# Nanobody mutations against a gamma-glutamylcyclotransferase family protein

The target was a gamma-glutamylcyclotransferase family protein from a Planctomycetaceae bacterium.

Target sequence: MFPHDTPDPARTLIFAYGTLMRGECRHQYLDNQQFLGEALTLPKYRLVNCGTYPGLLDAPESGQSVYGEVWAVSAACKRVLDEVEGVDDKLYEARTVQLGSQFAASPVIAYFYLPDASALPVIDPDWRKFSST

Starting nanobody, numbered sequentially along the chain: QVQLQESGGGLVQPGGSLRLSCAASGSLLDLNAVGWYRQPPGKQREWVATIVSLGITRYADSVKGRFAISRDNAKNTVYLQMNDLKPEDTAVYYCNAISLFGHSWGQGTQVTVSS

The predicted pose of the binder on its target:
Amino acid sequence: MFPHDTPDPARTLIFAYGTLMRGECRHQYLDNQQFLGEALTLPKYRLVNCGTYPGLLDAPESGQSVYGEVWAVSAACKRVLDEVEGVDDKLYEARTVQLGSQFAASPVIAYFYLPDASALPVIDPDWRKFSST
Amino acid sequence: QVQLQESGGGLVQPGGSLRLSCAASGSLLDLNAVGWYRQPPGKQREWVATIVSLGITRYADSVKGRFAISRDNAKNTVYLQMNDLKPEDTAVYYCNAISLFGHSWGQGTQVTVSS
Repeated sequence: MFPHDTPDPARTLIFAYGTLMRGECRHQYLDNQQFLGEALTLPKYRLVNCGTYPGLLDAPESGQSVYGEVWAVSAACKRVLDEVEGVDDKLYEARTVQLGSQFAASPVIAYFYLPDASALPVIDPDWRKFSST
Repeated sequence: QVQLQESGGGLVQPGGSLRLSCAASGSLLDLNAVGWYRQPPGKQREWVATIVSLGITRYADSVKGRFAISRDNAKNTVYLQMNDLKPEDTAVYYCNAISLFGHSWGQGTQVTVSS
């Protein structure tokens, strides 16, 4: 007879493309969460430089594939991520992102930049190339 | 942790103006964003405006066109200029900052719009 396992809390898949990735300055917020793999978005997005952090934007007609990591996070972690990404402050919006490969059929959430980014520099869609200095 | 202190609240007639100040204990350049929230009497705190480190702003629909958020990096202070004030703008106004370590909040300053 198997004992009942503690039910796994509902987990959310997060696409980290910036400061939350491994080796980046906010990665500590993913401590004890499950890394599922690297991923590219469909070529429908754009990455911009927001200062010391990137912003993800929709670019459905002229976009690029953005590099990132997929993490499975607990409900508690998701709440912390929403807080530090300033979802209530209208800095970022948490919504689904379209990924390729093994994540194409999975509902994965990314944090999309909300402020007007029309004057911000477009950068390489791999934040690691920009942040390595 | 950054500490935030609001000032500039008070009593004003409808159609009047106030400017709120939020003085930060450290450099605004170390913050991802600074913003204002308000808590009307008997209601939950609601978002009003945000300014990011590069100066880009966003506003709640209810205040757009009437309120202007700005920052002075040399004084480490963020301002909320409130024009054409209405009775529904009556609230305690809180400054909030987002940093690497999450949110910091001020103590609040009362704004009362009453004829």

All structures and binding effects described here came from computation rather than measurement.

## T50->Q

The first mutant replaced T50 in CDR2 with a longer polar residue. The starting nanobody, which served as the template, could not be placed confidently on the target, so T50 had no assignable contacts. Our calculations indicated that T50->Q disfavored complex formation. The mutant also lacked a reliable pose, leaving the cause unknown.

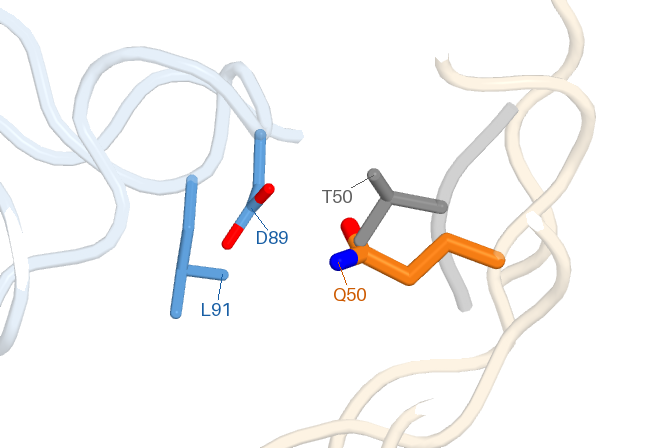
T50->Q with target D89 and L91; in all close-ups the old side chain is gray, the new one orange and target residues blue. Here and below, any dashes link polar atoms that lie close in one sampled model; the text counts only contacts that most of the models share.

## I98->T

This mutation made I98 in CDR3, whose partners were unknown, smaller and more polar. In the predictions, the mutant looked like a worse binder than the template. Lost hydrophobic surface may have mattered, but there was no dependable pose to test that idea.

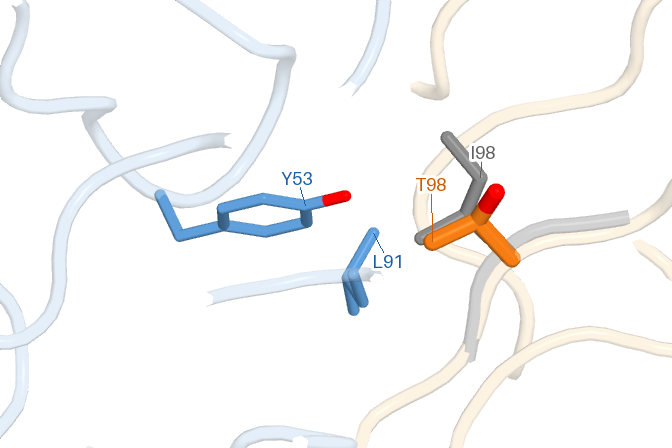
I98->T with target Y53 and L91, the template superposed on the mutant's pose.

## L100->Y

L100 in CDR3, also without defined contacts, was exchanged for an aromatic residue bearing a hydroxyl. For predicted binding, L100->Y was harmful. The position of the tyrosine on the target remained uncertain.

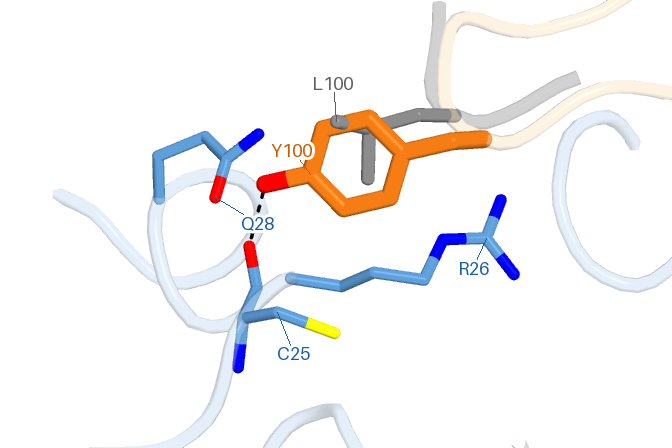
L100->Y with target C25, R26 and Q28.

## G102->F

A phenyl side chain was added at G102 in CDR3, which had no known partners. With G102->F, the nanobody was expected to bind more loosely. No trustworthy complex emerged, although replacing glycine may have restricted the shapes open to the loop.

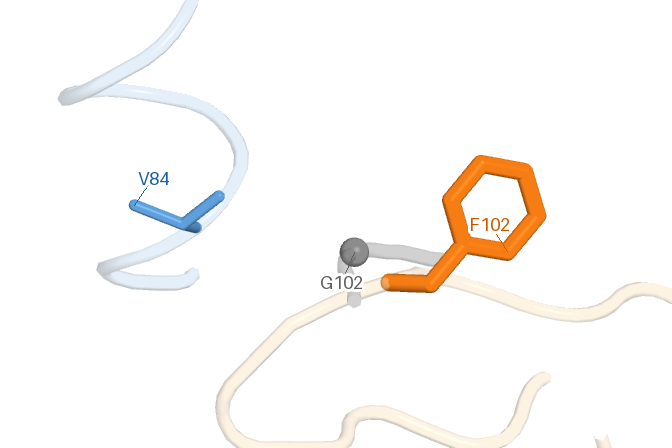
G102->F with target V84.

## L100->W

The unplaced L100 of CDR3 was next changed to the largest aromatic residue. Our calculations indicated that L100->W disfavored complex formation. As with tyrosine, extra bulk brought no convincing pose, and no contact could be blamed.

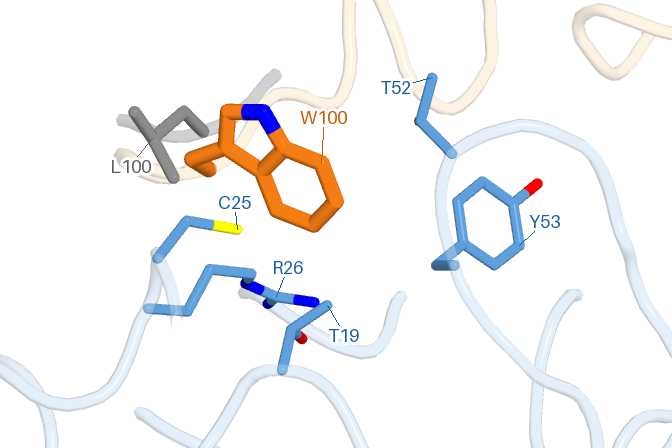
L100->W with target T19, C25, R26, T52 and Y53.

## T50->K

This mutant introduced a positive charge at T50 in CDR2, still without established contacts. It looked like a worse binder than the template in the modelling, and its pose was unresolved. Both replacements at this position were longer than threonine, so limited room was one possible explanation.

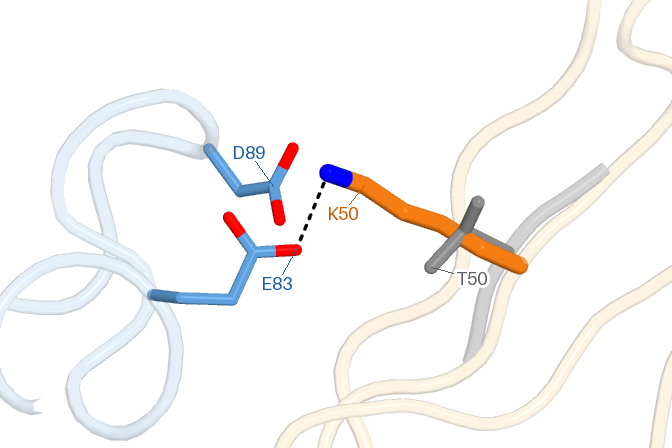
T50->K with target E83 and D89, the template superposed on the mutant's pose.

## I56->F

I56 in CDR2, which had no identifiable partners, was changed from a branched to an aromatic hydrophobic residue. For computed binding, I56->F was detrimental. The mutant could not be positioned reliably enough to show why.

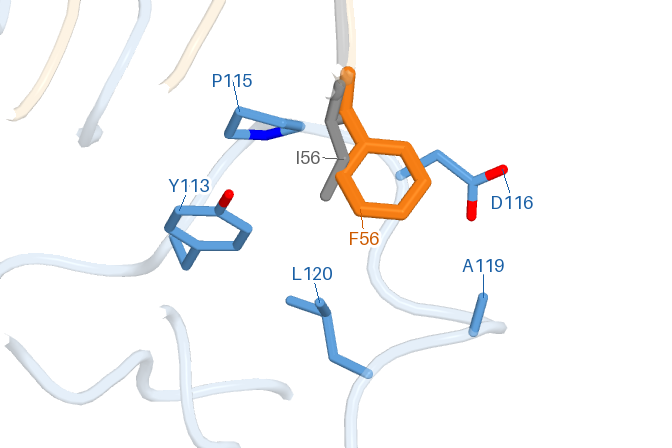
I56->F with target Y113, P115, D116, A119 and L120.

## N96->D

N96 at the base of CDR3, likewise without assigned contacts, was replaced by its negatively charged counterpart. Once N96->D was introduced, the nanobody was predicted to bind less tightly. The geometry stayed uncertain, so the effect of the charge could not be traced.

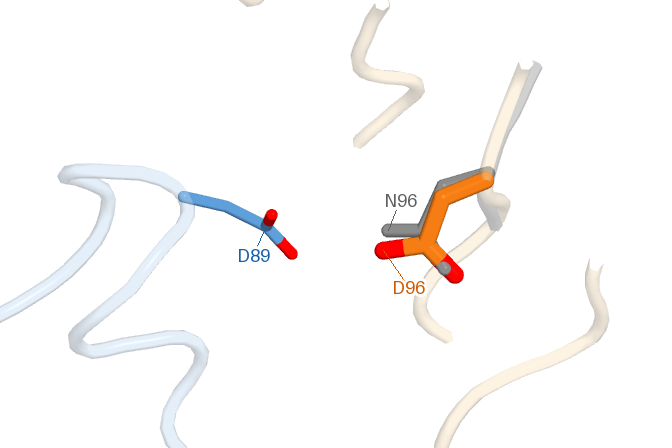
N96->D with target D89.

## L54->R

This mutation swapped hydrophobic L54 in CDR2, whose neighbors on the target were unknown, for a long cationic residue. Our calculations indicated that L54->R worked against complex formation. No credible pose was available to explain this.

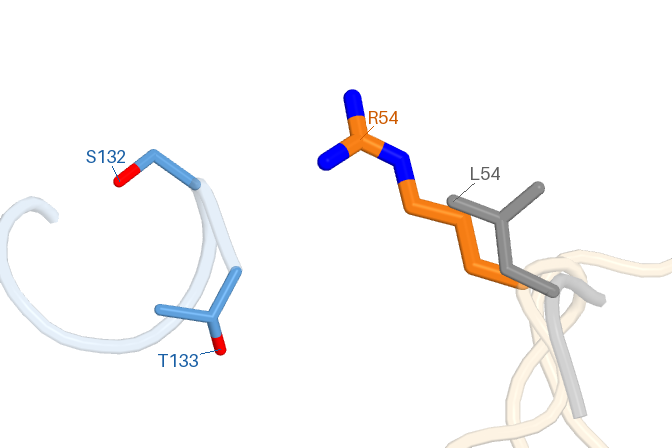
L54->R with target S132 and T133, the template superposed on the mutant's pose.

## G102->Y

G102 in CDR3, still without known contacts, was replaced by tyrosine. The modelled mutant looked like a poorer binder than the template and had no settled pose. Together with the phenylalanine result, this suggested that the loop preferred a small or flexible residue here.

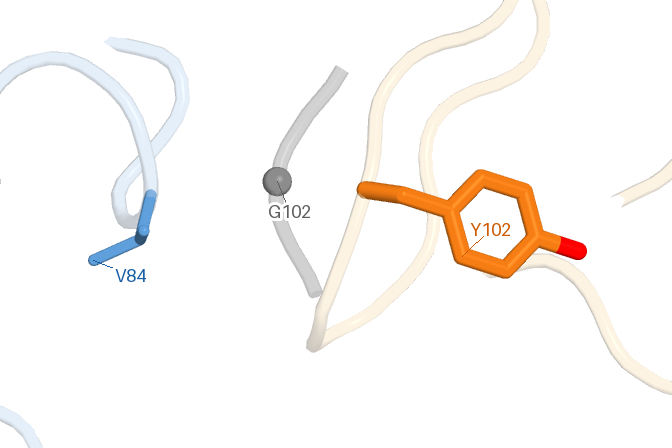
G102->Y with target V84.

## I56->W

I56 in CDR2, with no partners yet defined, was changed to tryptophan. For predicted binding, I56->W was highly beneficial, and the mutant became the template.

The nanobody now adopted a confident pose, with W56 lying against K90, P115 and D116 in the target's loops. The broad indole ring probably suited the proline ring and the aliphatic part of the lysine. Because phenylalanine had fared worse than isoleucine, aromatic character alone appeared insufficient, and the size or shape of the indole likely mattered.

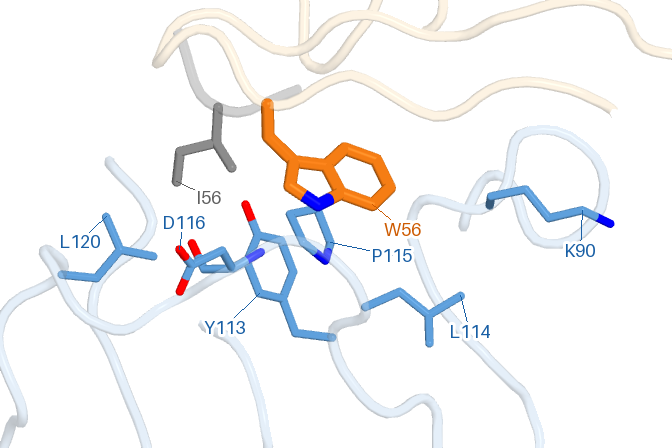
I56->W with target K90, Y113, L114, P115, D116 and L120.

## L100->P

Proline was placed at position 100 in CDR3. In the new template, L100 packed against target loop residues R26 and Y53, and a backbone hydrogen bond linked it to R26. With L100->P, the nanobody was expected to bind more loosely, and the template was kept.

P100 preserved the hydrogen bond but lost both packing contacts, presumably because its compact ring could not reach as far. Tyrosine and tryptophan had also fared worse, albeit in the starting nanobody, which suggested that the fit of leucine mattered more than bulk.

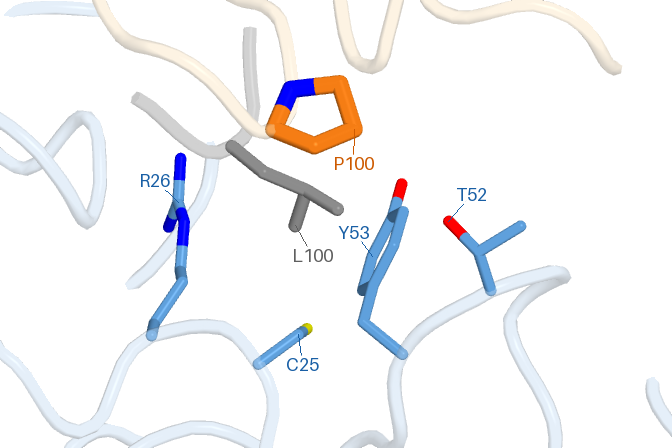
L100->P with target C25, R26, T52 and Y53.

## N32->R

N32 in CDR1, which rested against target Y53, was changed to arginine. Our calculations indicated that N32->R favored complex formation, and it joined W56 in the template.

R32 kept the Y53 contact and also packed against target L91. It formed a salt bridge with E85 and a hydrogen bond to the backbone of V84, both in a target helix. Arginine pairs a long aliphatic stem with a charged, hydrogen-bonding tip, and these added interactions apparently outweighed any repulsion from nearby target R26.

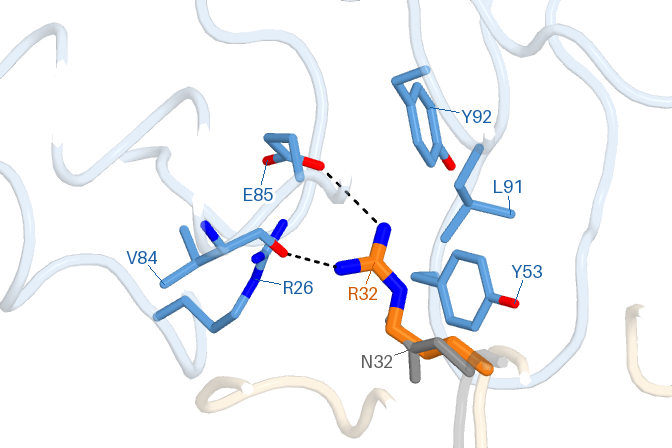
N32->R with target R26, Y53, V84, E85, L91 and Y92.

## I98->L

I98 in CDR3, which lay against target D89, was replaced by its isomer leucine. In the predictions, the mutant looked like a better binder than the template, and L98 was carried forward with R32 and W56.

L98 packed against target V84 instead of D89. Elsewhere, nanobody W56 gained contact with target L114, while framework Y37 stopped packing against target D89. Moving the side-chain branch outward probably gave this residue a better-matched, hydrophobic partner, although the shifts elsewhere may have contributed.

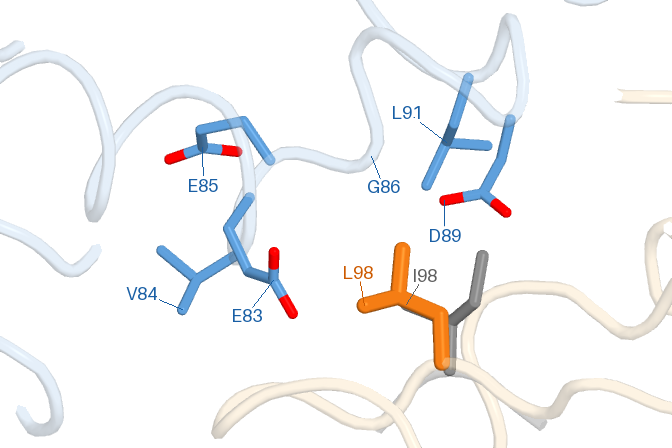
I98->L with target E83, V84, E85, G86, D89 and L91.

## G102->P

Proline was substituted for G102 in CDR3, which only grazed target Y29 and V84. For computed binding, G102->P was severely harmful, and the template was retained.

The complex could no longer be modelled with confidence. Since the glycine made so little contact, its value probably lay in allowing the loop to position its neighbors, nanobody F101 and H103. A need for backbone freedom or minimal size would also fit both aromatic mutants at this position.

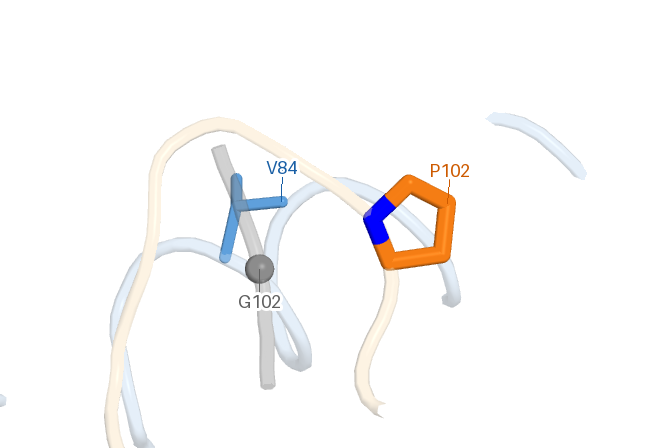
G102->P with target V84, the mutant superposed on the template's pose.

## L98->K

L98 in CDR3, which contacted target V84, was changed to lysine. Once L98->K was introduced, the nanobody was predicted to bind far more loosely, and the mutation was not kept.

K98 left V84, lay against target G86 and D89, and formed a salt bridge with D89. Nanobody H103 lost both its hydrogen bond and its packing with D89. Nanobody F101 lost packing with target Y29 while gaining C25, and nanobody T50 gained packing with D89. The lysine seemed to displace H103 from the aspartate, and one salt bridge apparently could not repay the lost contacts. The earlier threonine result was also consistent with a hydrophobic preference here.

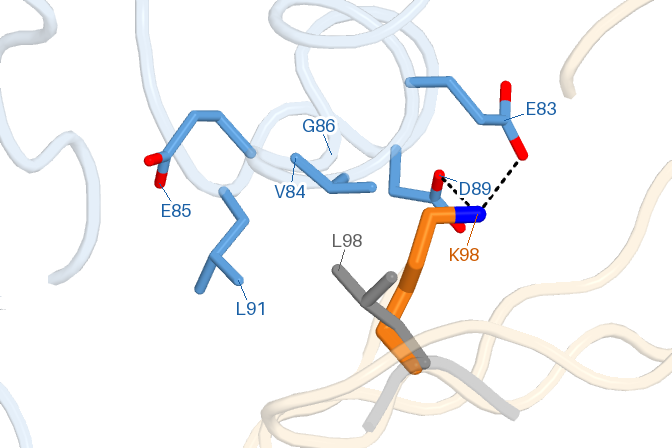
L98->K with target E83, V84, E85, G86, D89 and L91.

## Final design

The best design combined N32->R, I56->W and I98->L. It had a confidently modelled interface and was predicted to bind far better than the starting nanobody.

Final sequence: QVQLQESGGGLVQPGGSLRLSCAASGSLLDLRAVGWYRQPPGKQREWVATIVSLGWTRYADSVKGRFAISRDNAKNTVYLQMNDLKPEDTAVYYCNALSLFGHSWGQGTQVTVSS

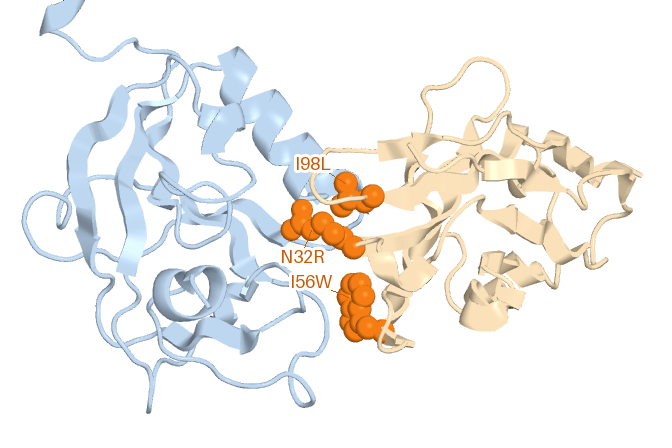
The final complex, with the target pale blue, the nanobody pale orange and side chains that differ from the start as orange spheres.

## What the predictions favored

The largest predicted gain came from tryptophan at nanobody position 56, which in the final model covered target K90, L114, P115 and D116. Around it, nanobody W47 and R58 contacted target K90, V52 contacted P115, and L54 contacted L120. The predictions also favored arginine at position 32, long enough to pack on target Y53 and L91 while pairing with E85.

In CDR3, they favored leucine at 98 against target V84, leucine at 100 against target R26 and Y53, and glycine at 102. Nanobody F101 packed on target R26 and Y29, and H103 hydrogen-bonded to target E83 and D89. Nanobody Y37 also hydrogen-bonded to D89, and T50 to its backbone. F101, H103 and Y37 were never varied, so their importance rested on the modelled contacts alone.

The predictions argued against proline at 100 or 102 and against lysine at 98, where a new salt bridge came at the expense of existing contacts. They also disfavored glutamine or lysine at 50, arginine at 54, phenylalanine at 56, aspartate at 96, threonine at 98 and the aromatics tried at 100 and 102, although these were assessed only before the nanobody had a reliable pose. Overall, they favored well-fitted hydrophobic side chains, a glycine within CDR3, and added charge only where it preserved the existing packing.